# Substitutions in a nanobody against a Bacteroidota sigma-70 factor

The starting design was a nanobody that sat with all three CDR loops against a helical face of its target, an RNA polymerase sigma-70 factor from Bacteroidota, or possibly one domain of it.

Target sequence: MYSQSPEALQQEKDLICLLKEGDERAFEKLYRLYSIRVLKKLLRFVKDEDVAVELLQDIFLKLWEKRETLDAEQSLRPFLFRIAENKITDLFRRAAYDRKLLEHLVSVSTEVCYDTEDTINLKDGESILKQAINALPPQRQKIFILCKIEGKSYEEVGALLGISAGTVNDHMVKAGRAVKKYFNTTDLALLTLMMASVPHIFKS

Starting nanobody: EVQLVESGGGLVQAGGSLGLSCSASGLNIRNYPMGWYRQAPGKQREFVARIFLSIIIYYADTVKGRFTISRDNAKNTVYLQMNSLKPEDTAVYYCSSKTASGKYYWGQGTLVTVSS

In silico complex, binder last:
């Protein structure tokens, strides 16, 4: 469980109030509090450092632009991480139309340079995905892996397992619901990326 | 009208140093990320360095430790000091600015040639 001292919470509130007034020193302090954490989250999904740095800058530029609308009674963390998740989701949406970019993201995810925060987030996603898949009934688990992870069509999987494509679809609907309950809605882009890199997850 | 004008490009021998300047008009560089990109012949434009609010500074891995970005808000000017130059640094260098909506403004570029 993560907790902050009352002093840390009050310090952040004070900094947000000053930031709303355009205080650049308050912005610098908030940037130092969050930038490494935000960058580490970006690097889990986007291994090209130039792209990740551009996204980080966009996130903090958005913070500066929207500073007057901030609610000082609310932690800045959800605001910053929502912007980051939206940027990552937009990138993956575009990558779904760009096979070379998707292959690049898959390649760099196997060579993730870990630190405590990025390691926890990547490891949490992999652990949650493994737990969710392992909790499926054996046949549904096999169907889910063949379809989502190995990329086979429902017709191919049906032929392999001696069942109809409609039965494959029923299993996939139920599997998808079960897997999603191990992820919150803000992690769907992470789930998509991890599904593309599943072969290395299940080899060990 | 936003206008970014680069200067300081030229020919330099490997191991040498060169300073680039970017004079901005039509925007206050204090409020925008300012950056440098470069494009070598036959290659895609690539990120070099970016500065926002004088304390948010990023470099591409290929230039870290050799290049320094800075700004002078009073002159509305951004600088790129390039040290320990290599032939691989040969490119047209572009000054840039980016809005929160993701729109880019670009200068015309200044050519830097590093001879071996």
């Amino acid at each position: 469980m993560y907790s902050q001292s009352p002093e840390a919470l009050q310090q952040e509130k004070d900094l947000i109030c000053l930031l709303k007034e355009g205080d650049e020193r308050a912005f610098e302090k908030l940037y130092r509090l969050y930038s490494i954490r935000v960058l580490k989250k970006l690097l889990r999904f986007v291994k090209d450092e130039d792209v990740a740095v551009e996204l980080l800058q966009d996130i903090f530029l958005k913070l500066w632009e929207k500073r007057e609308t901030l609610d000082a009674e609310q932690s800045l963390r959800p605001f910053l991480f929502r912007i980051a998740e939206n940027k990552i989701t937009d990138l993956f949406r575009r990558a779904a139309y760009d096979r070379k970019l998707l292959e690049h993201l898959v390649s760099v995810s196997t060579e993730v340079c870990y630190d405590t925060e990025d390691t926890i987030n990547l490891k949490d996603g992999e652990s949650i995905l493994k737990q969710a898949i392992n909790a499926l009934p054996p046949q549904r688990q096999k169907i889910f892996i063949l379809c989502k992870i190995e990329g086979k069509s429902y017709e191919e999987v049906g032929a392999l397992l001696g069942i109809s494509a409609g039965t494959v679809n029923d299993h996939m609907v139920k599997a998808g619901r079960a897997v999603k309950k191990y992820f919150n809605t803000t992690d769907l882009a992470l789930l998509t990326l991890m599904m593309a890199s599943v072969p290395h997850i299940f080899k060990s | 009208e936003v206008q970014l004008v680069e200067s300081g490009g030229g020919l330099v021998q490997a191991g040498g140093s060169l300073g680039l300047s970017c004079s901005a008009s039509g925007l206050n560089i204090r409020n925008y990320p300012m950056g440098w990109y470069r494009q070598a012949p036959g290659k895609q434009r690539e990120f070099v360095a970016r500065i926002f609010l004088s304390i948010i500074i990023y470099y591409a891995d290929t230039v870290k430790g050799r290049f320094t970005i800075s700004r002078d808000n009073a002159k509305n000017t951004v600088y790129l000091q390039m040290n320990s130059l290599k032939p691989e640094d040969t490119a047209v260098y572009y000054c840039s600015s980016k809005t929160a909506s993701g729109k880019y403004y670009w200068g015309q570029g200044t050519l830097v040639t590093v001879s071996s």

Numbering runs sequentially along each chain, without an antibody scheme. At the centre, the binder's Phe52 and Leu53 covered a hydrophobic patch formed by the target's Phe27, Leu61 and Trp64, while its Arg30 and Lys98 met acidic residues nearby. However plausible, the structures and binding effects here were all computed, and none was measured.

## Round 1: Y58E

We begin in CDR2, where the binder's Tyr58 hydrogen-bonded to target Tyr31 and leaned on Val53. With glutamate there, the design was predicted to bind about as tightly, and the start remained the running best. Glu58 only grazed those residues, suggesting that the tyrosine's contacts contributed little.

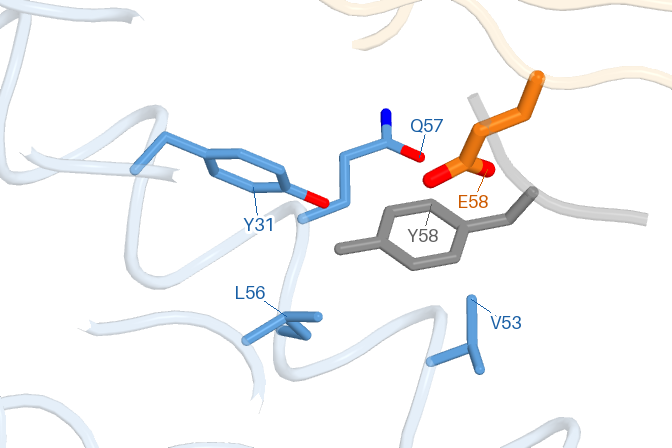
Y58E near target Tyr31, Val53, Leu56 and Gln57, with the old side chain gray, the new one orange and target residues blue. Dashes in these pictures mark polar contacts in a single prediction; some don't hold up in repeat predictions, and the text doesn't count them.

## Round 2: L53Y

Tyrosine replaced the binder's Leu53, which nestled against target Glu24, Phe27 and Trp64. This variant was predicted to bind far more weakly and was dropped. It could not be placed reliably on the target, perhaps because a rigid ring overfilled the space that leucine occupied.

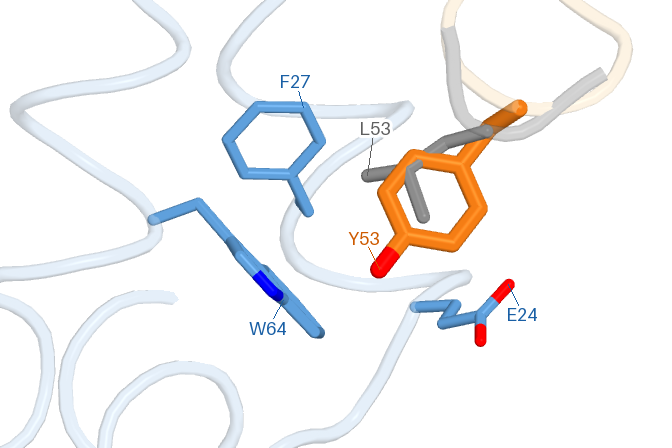
L53Y laid onto the earlier design's pose, beside target Glu24, Phe27 and Trp64.

## Round 3: R50Y

Arg50 of CDR2, resting against target Gln57, became tyrosine. Predicted binding hardly changed, so arginine stayed. The nanobody shifted, but Tyr50 still met Gln57, so another large side chain with a polar tip could apparently serve.

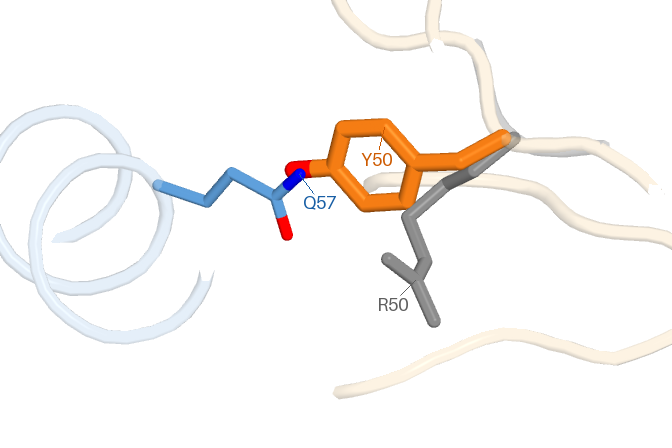
R50Y beside target Gln57, with the old binder laid onto the new pose.

## Round 4: I55V

The binder's Ile55, which touched target Glu28, was shortened to valine. The result was predicted to bind more tightly and became the running best. Val55 still touched Glu28, but the pose moved, bringing binder Tyr58 to target Leu193 and binder Lys64 to target Ala196 and the Met195 backbone. The gain may have come from that repositioning.

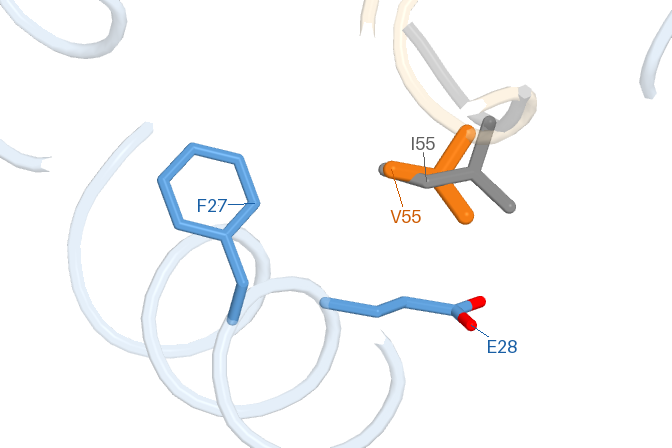
I55V beside target Phe27 and Glu28, with the old binder laid onto the new pose.

## Round 5: Y58K

By now the binder's Tyr58 reached target Gln57, Leu193 and Ala196 as well as Tyr31 and Val53. Substituting lysine left predicted binding about the same, and tyrosine was retained. Lys58 found no lasting partner, and the pose shifted, separating binder Lys64 from target Met195 and Ala196. Those outlying contacts therefore seemed dispensable, and a doubtful explanation for round 4.

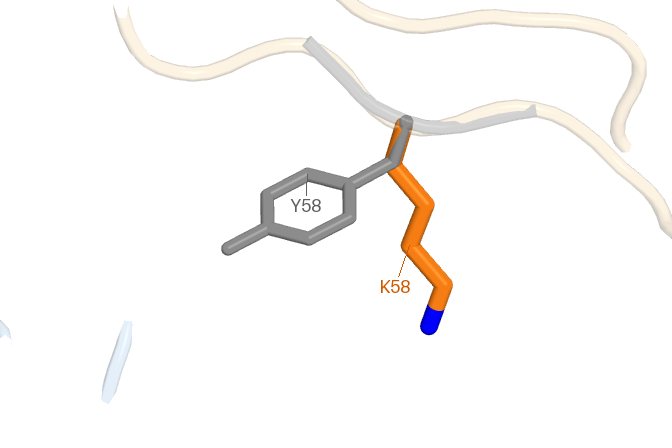
Y58K with the old binder laid onto the new pose and no target residue close enough to draw.

## Round 6: Y59A

Next door, binder Tyr59 lay against target Pro199 and was cut back to alanine. The variant was predicted to bind much as before and was not kept. Ala59 formed a backbone hydrogen bond with target Ala196, and binder Lys64 and Lys86 reached target Gly151 and Glu156, possibly offsetting the missing ring.

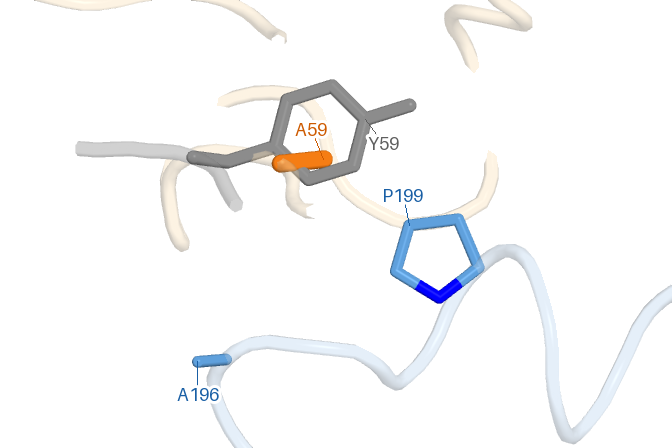
Y59A with target Ala196 and Pro199.

## Round 7: K98F

In CDR3, Lys98 formed salt bridges with target Glu54 and Asp58. With phenylalanine in its place, the nanobody was predicted to bind far more weakly, so lysine stayed. No dependable pose emerged. The likely cost was leaving those carboxylates facing a nonpolar ring instead of a positive charge.

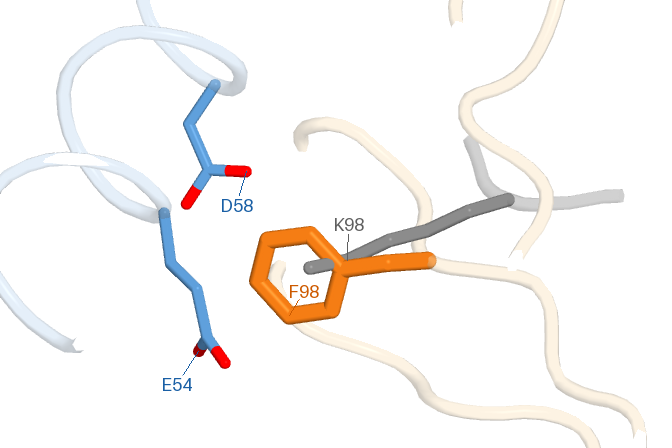
K98F with target Glu54 and Asp58.

## Round 8: F52V

Valine replaced the binder's Phe52, whose ring sat among target Phe27, Leu61 and Trp64. The design was predicted to bind far more weakly and was set aside. Its placement was uncertain, but short, beta-branched valine probably could not reach across the hydrophobic patch.

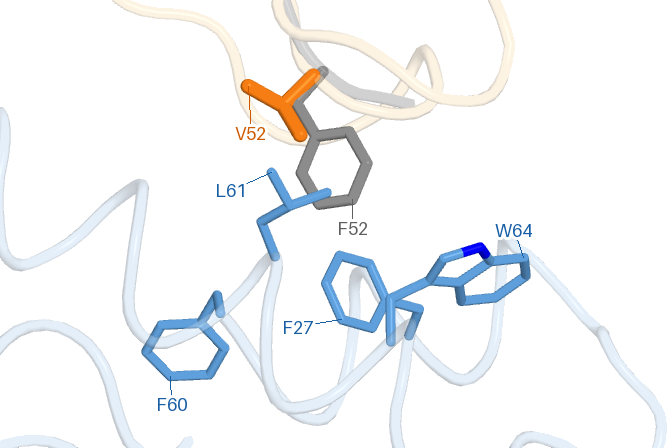
F52V with target Phe27, Phe60, Leu61 and Trp64.

## Round 9: F52L

The same binder Phe52, against target Phe27, Leu61 and Trp64, was then changed to leucine. This version was predicted to bind more weakly than the running best, which stood. Leu52 held only Leu61, and binder Arg71 lost a salt bridge to target Glu24. In this setting, leucine seemed to fill the site better than valine but less well than phenylalanine.

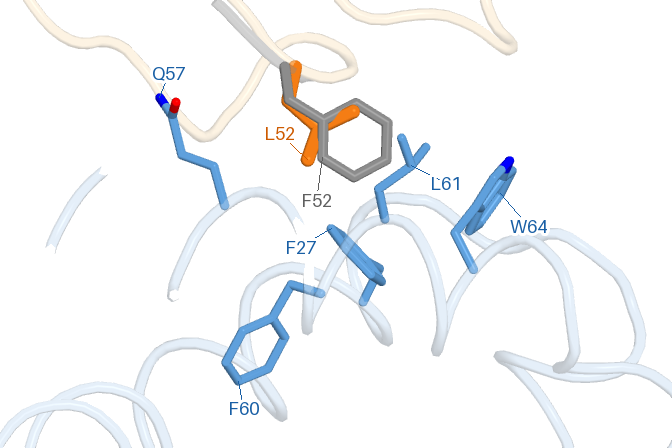
F52L with target Phe27, Gln57, Phe60, Leu61 and Trp64.

## Round 10: R30K

In CDR1, Arg30 formed a salt bridge with target Glu24, hydrogen-bonded to the Gly22 backbone and touched Trp64. A lysine variant was predicted to bind about equally well and was not adopted. Lys30 merely brushed Glu24, so arginine's specific contacts appeared optional, though the positive charge may still have helped.

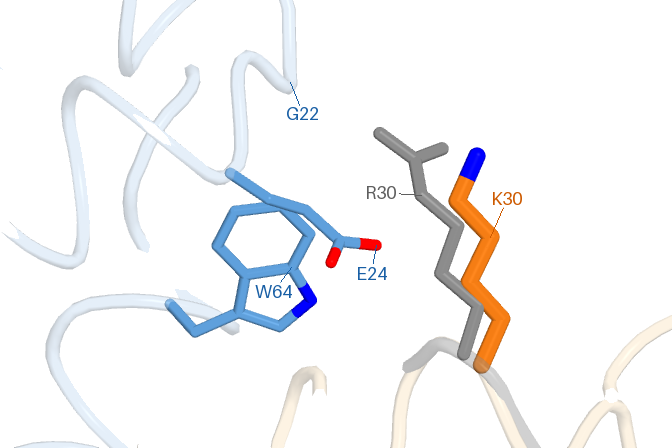
R30K with target Gly22, Glu24 and Trp64.

## Round 11: P33I

Pro33, also in CDR1, rested on target Leu61 and was exchanged for isoleucine. The nanobody was now predicted to bind far more tightly, making P33I+I55V the running best. Ile33 contacted target Gln57 as well as Leu61, while binder Val55 gained target Phe27 and binder Ile56 gained Gln57. The larger hydrophobic side chain probably filled spare room and helped seat CDR2.

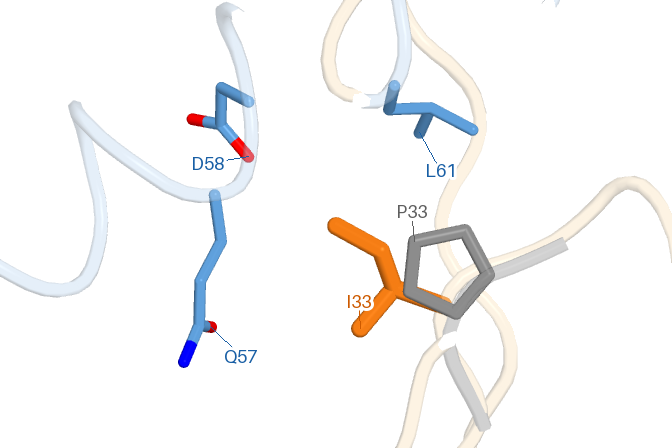
P33I with target Gln57, Asp58 and Leu61.

## Round 12: F52L

With Ile33 in place, leucine was again substituted for binder Phe52, which still touched target Phe27, Leu61 and Trp64. This time the variant was predicted to bind more tightly, and it became the running best. Leu52 met Phe27, Phe60 and Leu61, binder Arg50 reached target Glu54, and the backbone of binder Ile56 hydrogen-bonded to target Gln57. Only position 33 differed from round 9, so isoleucine had presumably altered the packing around Leu61 in a way that suited leucine.

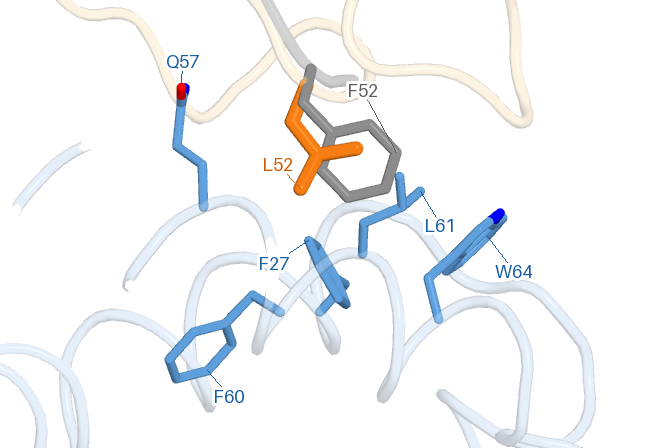
F52L among target Phe27, Gln57, Phe60, Leu61 and Trp64.

## Round 13: R50L

Binder Arg50 now lay along target Glu54 and Gln57, hydrogen-bonding to the latter. Changed to leucine, it gave a design predicted to bind more weakly, which was discarded. Leu50 still touched Gln57, but the hydrogen bonds from position 50 and the Ile56 backbone were gone. Given the earlier tolerance of tyrosine, reach and polarity may have mattered more than charge.

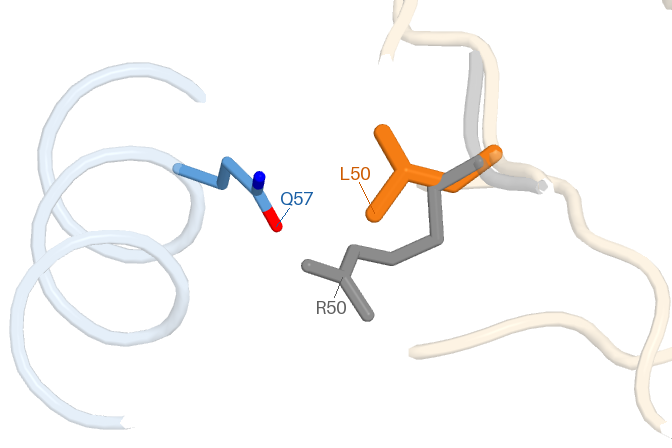
R50L beside target Gln57, with the old binder laid onto the new pose.

## Round 14: S54H

Histidine replaced binder Ser54, which scarcely reached target Glu24. Predicted binding held level, and serine remained. His54 lay against Glu24 and hydrogen-bonded to it, but that bond may simply have replaced one to water.

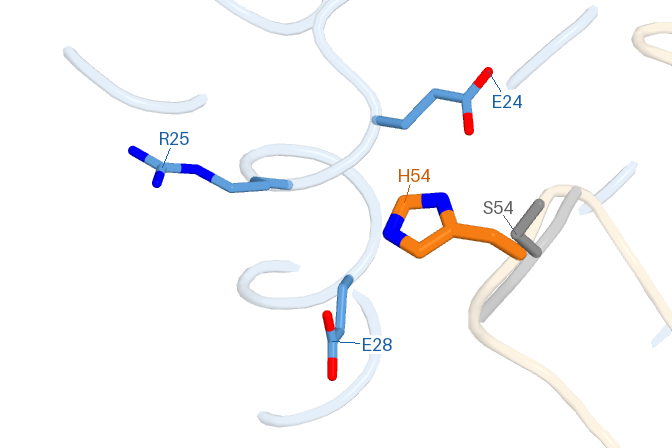
S54H with target Glu24, Arg25 and Glu28.

## Round 15: Y104D

Tyr104 of CDR3, hydrogen-bonded to target Glu54, became aspartate. The variant was predicted to bind more weakly and went no further. Asp104 made no persistent contact, and its negative charge was probably unwelcome near Glu54.

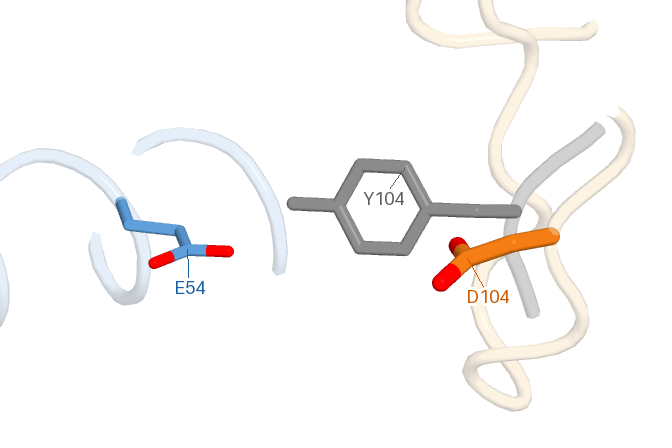
Y104D with target Glu54.

## Round 16: Y104F

Phenylalanine removed just the hydroxyl through which binder Tyr104 bonded to target Glu54. This design was predicted to bind about as tightly, leaving the running best unchanged. Phe104 had no stable contact either, so aspartate's penalty more likely came from its charge or the missing ring than from the lost hydrogen bond.

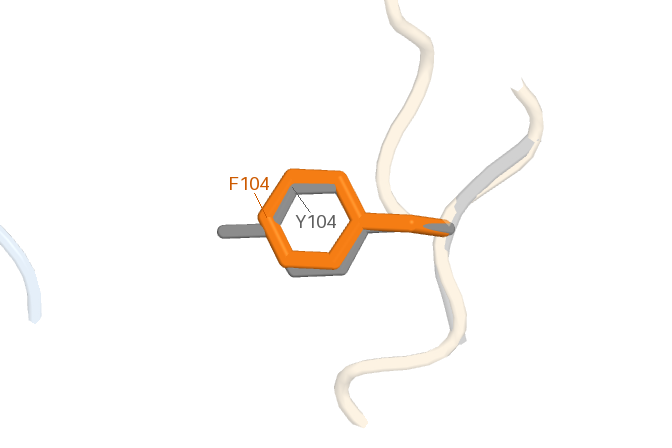
Y104F with the old binder laid onto the new pose and no target residue near enough to draw.

## Round 17: V55I

Binder Val55, against target Glu28, was returned to isoleucine. Binding was predicted to stay much the same, and valine was kept. Ile55 touched both Phe27 and Glu28. Valine's earlier advantage thus seemed to depend on the surrounding interface.

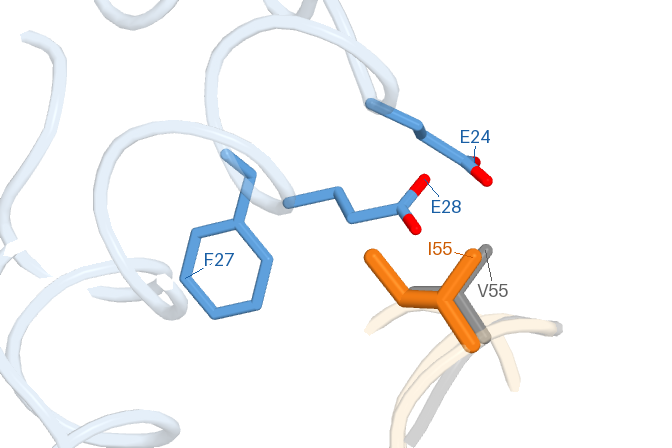
V55I beside target Glu24, Phe27 and Glu28, with the old binder laid onto the new pose.

## P33I+F52L+I55V

The best design overall carried P33I+F52L+I55V. It was predicted to bind far more tightly than the start, with a confidently modelled interface.

Final nanobody: EVQLVESGGGLVQAGGSLGLSCSASGLNIRNYIMGWYRQAPGKQREFVARILLSVIIYYADTVKGRFTISRDNAKNTVYLQMNSLKPEDTAVYYCSSKTASGKYYWGQGTLVTVSS

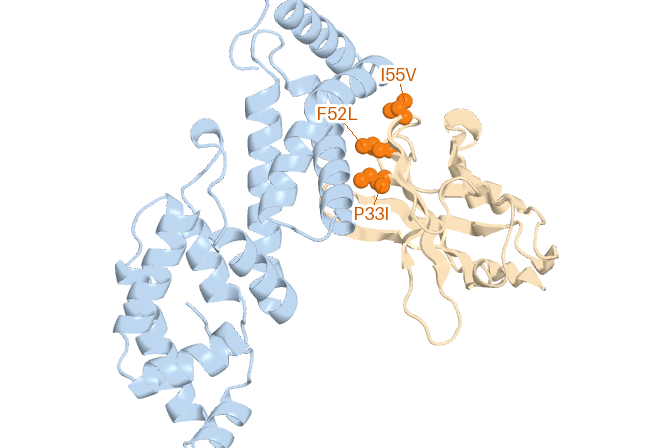
The whole final complex, with the target pale blue, the binder pale orange and the P33I+F52L+I55V side chains as orange spheres.

So what did this target want? The predictions favored closely fitted hydrophobic side chains over its Phe27, Phe60, Leu61 and Trp64. On the binder, that meant isoleucine at 33, leucine at 53 and leucine at 52, although phenylalanine did better at 52 while 33 was proline. They also favored lysine at 98, facing target Glu54 and Asp58, and a long, polar-tipped residue at 50, beside target Gln57.

Binder positions 30, 54, 58 and 59 tolerated the substitutions tried, 104 accepted tyrosine or phenylalanine, and 55 eventually took valine or isoleucine. The predictions argued against valine at 52, a bulky ring at 53, leucine at 50, a nonpolar ring at 98 and an acid at 104.